# Designing a nanobody against MarR

The target is the regulatory protein MarR from Spirochaetales.

Target sequence: MQHSLSRLVAILHRNHAMYVNRVLKPWNITSGEVGFLMTLYQEEGRTQEQLSSILSIDKAAATRALTSLQDKGYIQRRVNEQDKRCKCIYLTQKAKELRQVITTQVRTWNSKAANLIGESTYDQLCLSLETILSNEKAE

Starting nanobody sequence: QLQLVESGGGLVQAGGSMRLSCAASGSVSDAMDGWHRQAPGKQRELVAAILKKATRYDDSVKGRFTISRDNTKNTVYLQMNSLKVEDTAVYYCARFQGDYFIRAVYWGQGTQVTVSS

Co-folded model of the target and the binder:
Amino acid sequence: MQHSLSRLVAILHRNHAMYVNRVLKPWNITSGEVGFLMTLYQEEGRTQEQLSSILSIDKAAATRALTSLQDKGYIQRRVNEQDKRCKCIYLTQKAKELRQVITTQVRTWNSKAANLIGESTYDQLCLSLETILSNEKAE
Amino acid sequence: QLQLVESGGGLVQAGGSMRLSCAASGSVSDAMDGWHRQAPGKQRELVAAILKKATRYDDSVKGRFTISRDNTKNTVYLQMNSLKVEDTAVYYCARFQGDYFIRAVYWGQGTQVTVSS
Repeated sequence: MQHSLSRLVAILHRNHAMYVNRVLKPWNITSGEVGFLMTLYQEEGRTQEQLSSILSIDKAAATRALTSLQDKGYIQRRVNEQDKRCKCIYLTQKAKELRQVITTQVRTWNSKAANLIGESTYDQLCLSLETILSNEKAE
Repeated sequence: QLQLVESGGGLVQAGGSMRLSCAASGSVSDAMDGWHRQAPGKQRELVAAILKKATRYDDSVKGRFTISRDNTKNTVYLQMNSLKVEDTAVYYCARFQGDYFIRAVYWGQGTQVTVSS
């Protein structure tokens, strides 16, 4: 089997998604939904378009994930009275109370990787990956 | 929104030294900070990057430039030694900031570095 970045990224992404689905099952949160919650935990009041752009997720997938999260009681949409074109997305109290638990479970994947390869190697890996990503956007 | 402000640029003779600073309005320990440069008529290129203690340099500046970060001052530095005429460019600082899934890119407005022979 040849080593390639393309194949490794695809496998790591799938394994990470399966991990997220497993550890967040008690709260009925999926790998397709968790990115939206994590983004909102950093800053509420973003539009669906902003969230979709930040996460690099197409509109249909974003709509499905946000609707699912709303139906599960984790988010709510509000029209901003100062800008009625802004249908902004906010966390419910249910989601806010789970912030620490959810973020801890999600971040454990990174801790496992850092433990396996060593923290110095982990940081250099992250720097290399960020360099690749930054070159794509800088151009 | 995060703002990045470069300073320290100017005119310097070849062989000289200069230190660029990039002050950020916020601090995030997981951010990748970097310096890019763009010479007239050329594409912007990465010069140096830093993430925690890890650093990376373009081959053309390795051994001459040093990137560092002071988290208490929210400031990233580029120490440039043994400057050459080909180092002449507008230097931009950038921050690539994110948590688990989130990645946002912020750019400064740039500072001119001119190296005269």

All structures and binding outcomes here are computed predictions, with no experiments behind them.

1. The first candidate makes the substitution Ile102→Val in the nanobody's CDR3 loop, where isoleucine rests against MarR's Thr39, Gln42 and Ile54. In the prediction, the variant seems to bind about as strongly as the starting design, which remains the current lead. Valine, one carbon smaller, holds on to Ile54 alone, suggesting that the contacts with Thr39 and Gln42 add little.

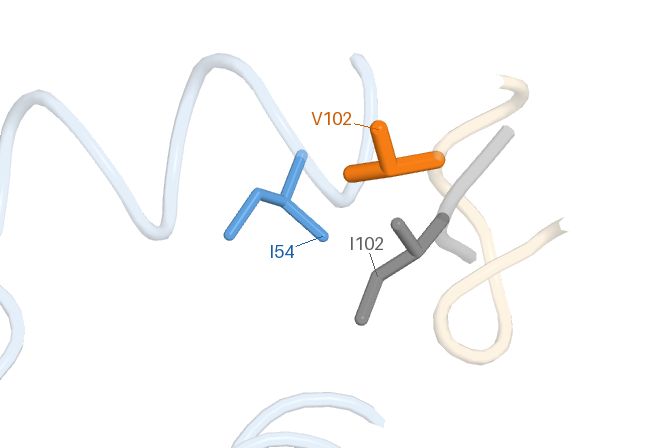
Ile102→Val beside MarR's Ile54, with the old binder laid onto the new pose, the old side chain gray, the new one orange and target residues blue. Here and below, any dashes link polar atoms that lie close in one sampled model; some don't hold up in repeat predictions, and the text doesn't count them.

2. Met32→Ile changes a CDR1 residue that lies against the target's Leu127 and Glu130. From what the model says, it likely enhances binding, and this candidate becomes the current lead. Isoleucine has the same partners, so its stiffer, branched side chain may simply fit this helix surface better. The nanobody's Leu51 also trades its contact with MarR's Cys126 for one with Asp123.

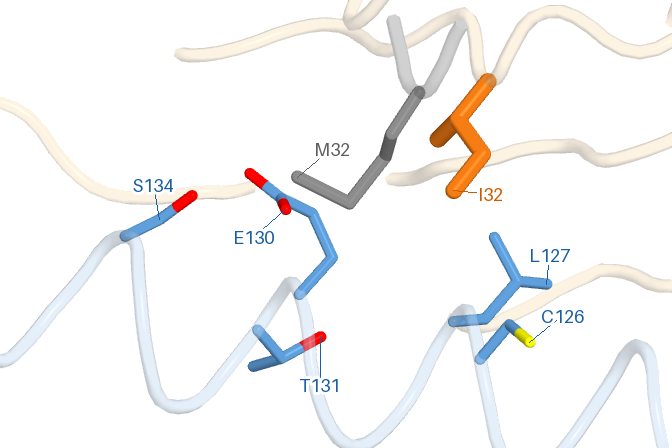
Met32→Ile with MarR's Cys126, Leu127, Glu130, Thr131 and Ser134.

3. This candidate combines Leu51→Glu and Ala54→Val in CDR2 with Phe101→Trp in CDR3. Leu51 touches MarR's Asp123, Ala54 touches its Asp123 and Gln124, and Phe101 sits against its His16, Val34 and Gly35. Per the model, the trio probably impairs recognition severely, and it is dropped. No reliable binding arrangement emerges. A new negative charge near Asp123 or crowding by the larger side chains could be responsible.

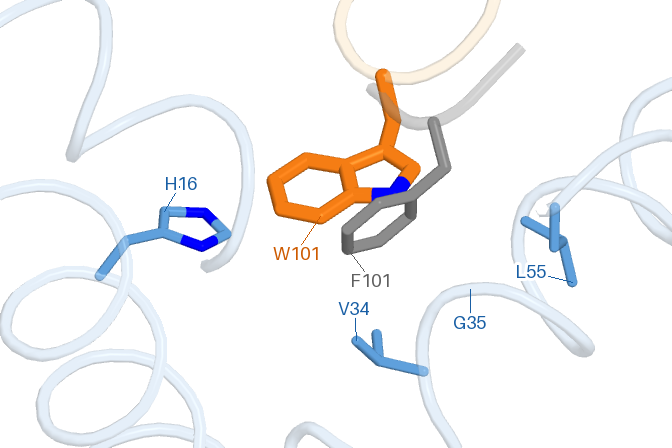
Phe101→Trp laid onto the earlier design's pose, near MarR's His16, Val34, Gly35 and Leu55.

4. Tyr100→Asp replaces a CDR3 ring that contacts the target's Met38, Val106 and Arg107 and hydrogen-bonds to that arginine. Following the substitution, the nanobody is predicted to bind about as strongly as before, so the current lead stays. Aspartate keeps those neighbors and forms a salt bridge with Arg107. The charge pairing may make up for the missing ring.

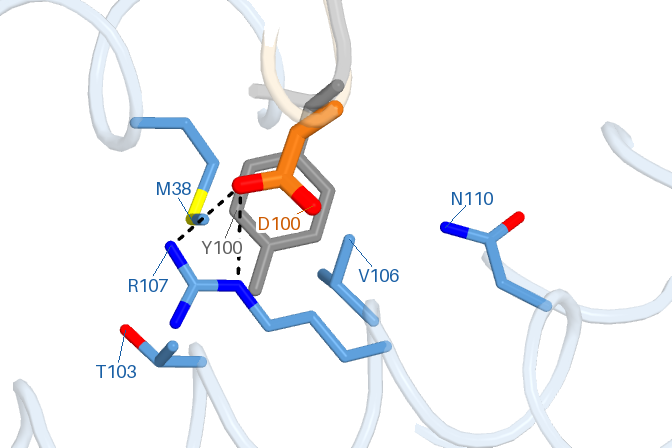
Tyr100→Asp among MarR's Met38, Thr103, Val106, Arg107 and Asn110.

5. Next come Ala49→Ile, Asp99→Glu and Tyr100→Trp. Ala49, in CDR2, touches MarR's Leu127, while in CDR3 Asp99 forms a salt bridge and Tyr100 a hydrogen bond with its Arg107. It seems from the model that this variant binds about as strongly as the current lead, and it is not kept. Glu99 preserves the bridge, Ile49 extends to the target's Glu130, and Trp100 reaches its Thr103 but loses the hydrogen bond. A backbone hydrogen bond between the nanobody's Thr55 and MarR's Gln124 also goes, so gains and losses may cancel.

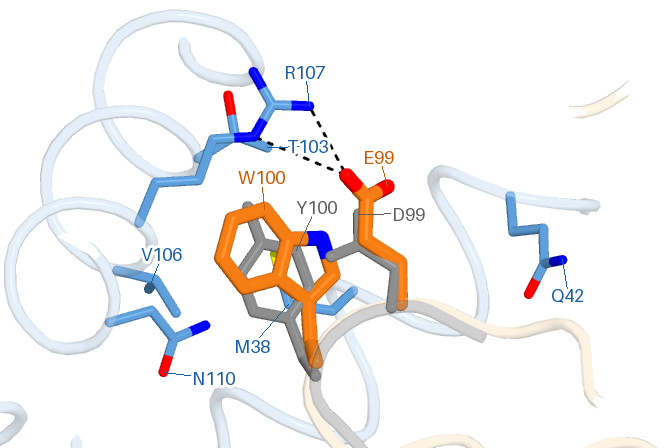
Tyr100→Trp and Asp99→Glu near MarR's Met38, Gln42, Thr103, Val106 and Arg107.

6. This candidate carries Ala49→Gly, Asp99→Tyr and Phe101→Tyr. On the target, the alanine touches Leu127, the aspartate pairs with Arg107, and the phenylalanine meets His16, Val34 and Gly35. The model says the combination likely enhances binding, and all three substitutions enter the current lead. Gly49 only grazes Leu127, Tyr99 gives up the salt bridge to lie against MarR's Gln42, and Tyr101 adds the target's Met38 and Val106 to its neighbors. Broader aromatic packing is a plausible reason, though no substitution can be credited alone.

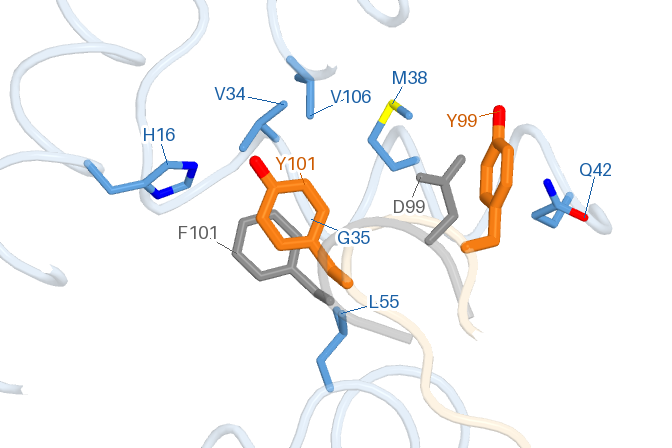
Phe101→Tyr and Asp99→Tyr with MarR's His16, Val34, Gly35, Met38, Gln42, Leu55 and Val106.

7. Gly49→Asp, Ile50→Leu and Thr55→Leu all fall in CDR2. Gly49 and Ile50 brush MarR's Leu127, and Thr55 makes the backbone hydrogen bond to its Gln124. Per the model, the set probably does great harm to recognition, and the current lead stands. The variant cannot be placed on the target with confidence, leaving no contacts to explain the result. One possibility is that aspartate is costly to bury beside the hydrophobic Leu127.

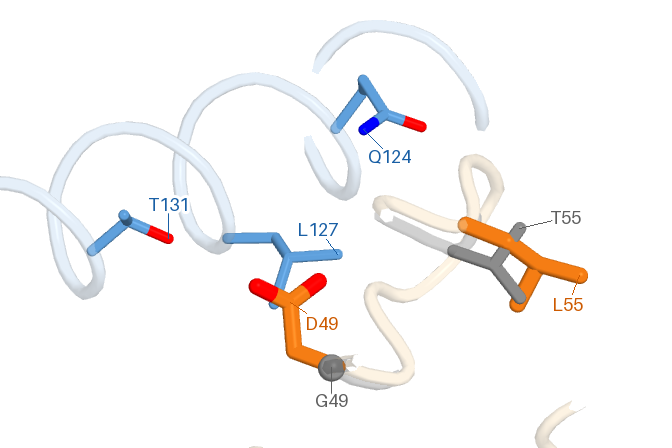
Thr55→Leu and Gly49→Asp laid onto the earlier design's pose, beside MarR's Gln124, Leu127 and Thr131.

8. Here Ile50→Leu comes with Thr55→Ile and Tyr100→Trp. On MarR, the isoleucine skims Leu127, the threonine bonds to Gln124, and the tyrosine contacts Met38, Thr103, Val106 and Arg107. Following these substitutions, the nanobody is expected to bind more weakly, so none is kept. Leu50 stays at the margin, Ile55 loses the backbone hydrogen bond, and Trp100 loses Val106 and the hydrogen bond to Arg107. Candidate 5 tolerates losing both bonds, so reduced packing may matter too: the nanobody's Arg56 and Tyr101 come away from MarR's Thr131 and Val106, respectively.

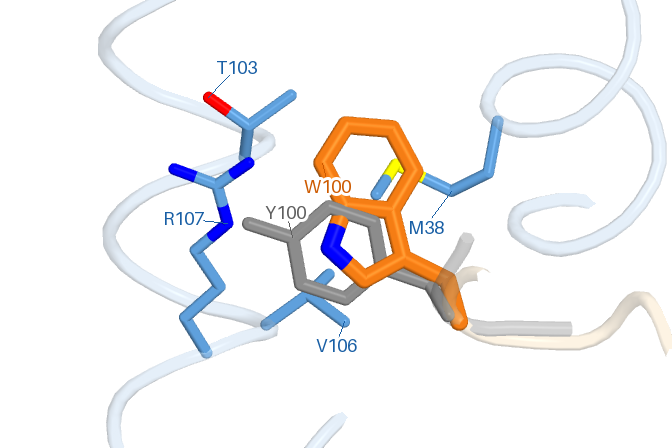
Tyr100→Trp with MarR's Met38, Thr103, Val106 and Arg107.

9. Phe96→Thr and Gly98→Trp alter the start of CDR3. Phe96 leans on the target's Glu130, while Gly98 has no lasting contact. The modelled variant seems to bind more strongly than the current lead and takes its place. Both new residues hydrogen-bond to Glu130, and Trp98 also rests on MarR's Leu133. A hydroxyl and an indole NH probably suit a carboxylate better than a phenyl ring does, although their separate contributions are unknown.

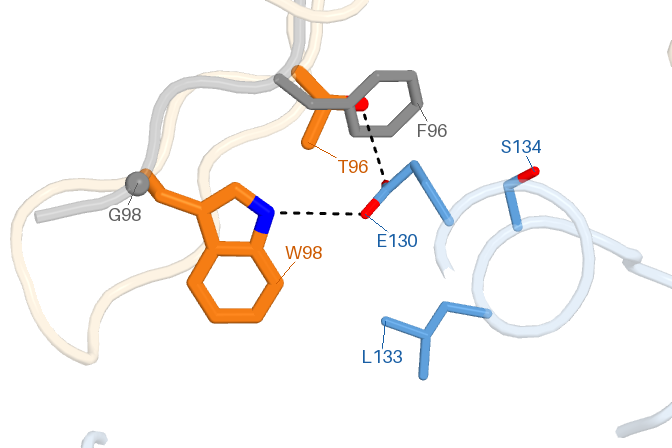
Phe96→Thr and Gly98→Trp beside MarR's Glu130, Leu133 and Ser134.

10. The next pair is Ile32→His and Arg103→Lys. Ile32 touches MarR's Glu130, and Arg103, in CDR3, forms a salt bridge with that glutamate while lying against the target's Leu133. From what the model says, the pair likely diminishes binding sharply, and it is discarded. His32 gains a hydrogen bond to Glu130 and contact with MarR's Leu127, but Lys103 merely skirts its Ser134 and Lys137. Losing the arginine's bridge and packing is a likely cause, though the histidine may contribute.

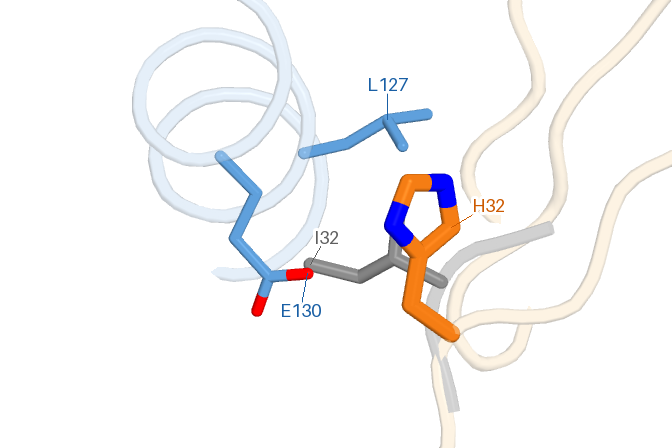
Ile32→His next to MarR's Leu127 and Glu130.

11. Lys52→Arg, Ala54→Leu and Thr55→Tyr change the CDR2 residues facing the target's Asp123 and Gln124. Lys52 forms a salt bridge with the former, Thr55 bonds to the latter, and Ala54 touches both. Per the model, recognition is probably much impaired, so the current lead is unchanged. Arg52 and Leu54 keep their partners, but Tyr55 loses the backbone hydrogen bond, and the nanobody's Arg56 shifts from MarR's Thr131 to Ser128. The added bulk may unseat the loop.

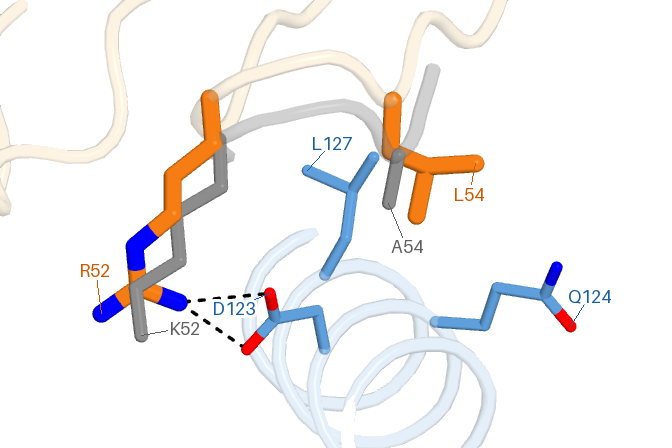
Ala54→Leu and Lys52→Arg with MarR's Asp123, Gln124 and Leu127.

12. This candidate has Gly49→Thr, Tyr100→Arg and Ile102→Gln. On the target, the glycine grazes Leu127, the tyrosine rests on Met38, and the isoleucine meets Thr39 and Ile54. Following the changes, the nanobody is predicted to bind far more weakly, and they are left behind. With no dependable model of the complex, any explanation is tentative. Arg100 might repel MarR's Arg107, and polar glutamine may be a poor partner for Ile54.

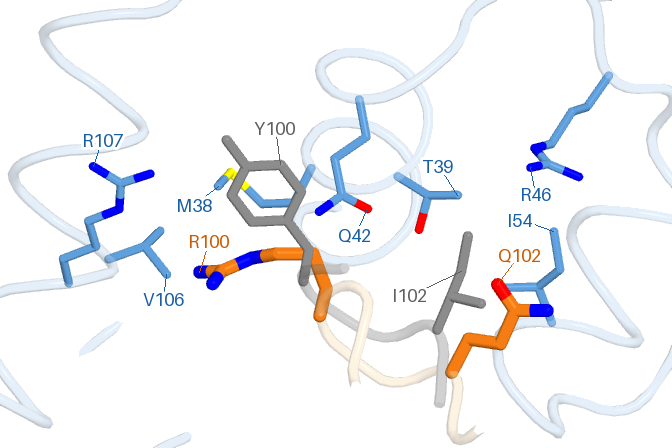
Tyr100→Arg and Ile102→Gln with MarR's Met38, Thr39, Gln42, Ile54 and Arg107.

13. Ala54→Met is joined by Tyr101→Trp and Ile102→Asn. Ala54 touches MarR's Asp123 and Gln124, Tyr101 its Gly35, Met38 and Leu55, and Ile102 its Thr39 and Ile54. In the prediction, this variant seems to bind much less strongly than the current lead, and it is dropped. Trp101 leaves Met38 and Leu55 for the target's His16, Val20, Val34 and Val106, while Asn102 hydrogen-bonds to Thr39 but loses Ile54. Met54 keeps its partners, yet neighboring Thr55 loses its backbone bond. Disturbed hydrophobic packing in CDR3 may combine with crowding in CDR2.

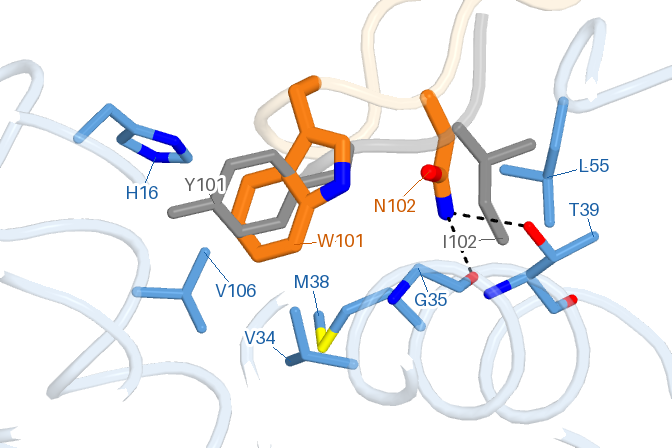
Tyr101→Trp and Ile102→Asn near MarR's His16, Val34, Gly35, Met38, Thr39, Leu55 and Val106, with the old binder laid onto the new pose.

14. Now Lys52→Arg accompanies Arg56→His and Tyr100→Asp. In CDR2, Lys52 pairs with MarR's Asp123 and Arg56 lies across its Leu127 and Thr131, while Tyr100 in CDR3 touches its Met38. The model says the set likely enhances binding, making this the current lead. Arg52 adds packing to the salt bridge, His56 keeps the same partners, and Asp100 retains Met38 while bridging to the target's Arg107. Tyr100→Asp alone is neutral in candidate 4, where Asp99 already pairs with Arg107. It may be worth more now that Asp99 is gone, but the CDR2 substitutions could also explain the gain.

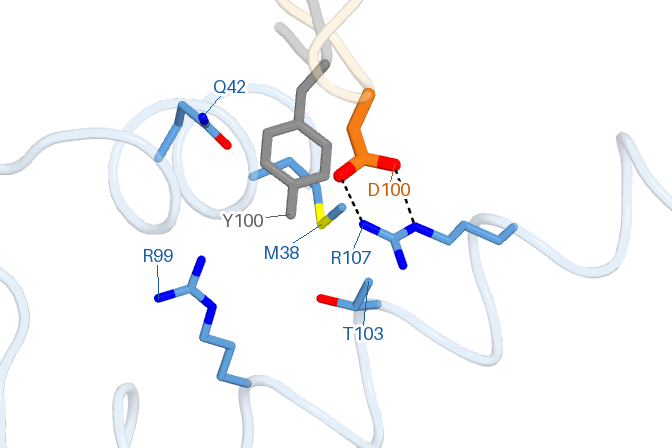
Tyr100→Asp with MarR's Met38, Gln42, Arg99, Thr103 and Arg107.

15. Trp98→Leu and Asp100→Gln both sit in CDR3. Trp98 hydrogen-bonds to the target's Glu130, and Asp100 touches its Met38 and pairs with its Arg107. Per the model, the substitutions probably impair recognition, and neither is kept. Leu98 finds no stable partner, while Gln100 contacts MarR's Met38, Val106 and Arg107 without a salt bridge. These losses apparently outweigh a new hydrogen bond from the nanobody's Tyr101 to the target's His16.

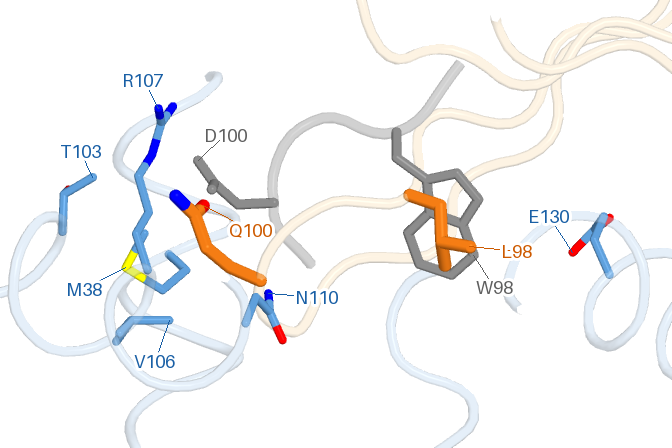
Asp100→Gln and Trp98→Leu with MarR's Met38, Val106, Arg107 and Glu130.

The best design overall is candidate 14, which has a confidently modelled interface and is predicted to bind far better than the starting nanobody. It carries Met32→Ile, Ala49→Gly, Lys52→Arg, Arg56→His, Phe96→Thr, Gly98→Trp, Asp99→Tyr, Tyr100→Asp and Phe101→Tyr.

Final nanobody sequence: QLQLVESGGGLVQAGGSMRLSCAASGSVSDAIDGWHRQAPGKQRELVAGILRKATHYDDSVKGRFTISRDNTKNTVYLQMNSLKVEDTAVYYCARTQWYDYIRAVYWGQGTQVTVSS

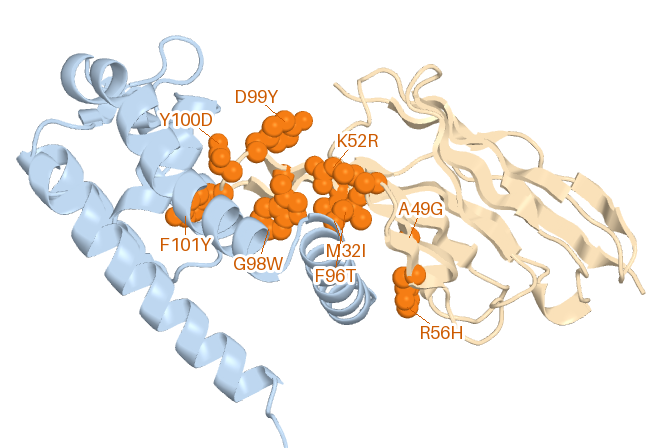
The whole final complex, with MarR pale blue, the nanobody pale orange and the side chains that differ from the start as orange spheres.

What does MarR want from a binder? Along its helix bearing Asp123, Leu127 and Glu130, the predictions favor positive charges and hydrogen-bond donors facing the acids. The nanobody supplies a basic residue at 52 for Asp123, and Thr96, Trp98 and Arg103 around Glu130. Its Ile32, the only substitution to improve predicted binding when tried alone, joins His56 in covering Leu127.

Across the rest of the site, the predictions favor a CDR3 with Tyr99 against MarR's Gln42, Asp100 paired with its Arg107, and Tyr101 among its Gly35, Met38, Leu55 and Val106. Nanobody position 102 suits a branched hydrophobic residue, isoleucine or valine, against the target's Ile54.

The features to avoid are less certain, because each comes from a candidate with several substitutions. On the nanobody, the predictions lean against polar residues at 49 or 102, glutamate at 51, larger side chains at 54 and 55, leucine at 98, arginine at 100, tryptophan at 101 and lysine at 103. Overall, they favor keeping 54 and 55 compact, preserving CDR3's hydrophobic packing, and giving MarR's Asp123, Glu130 and Arg107 each an oppositely charged partner.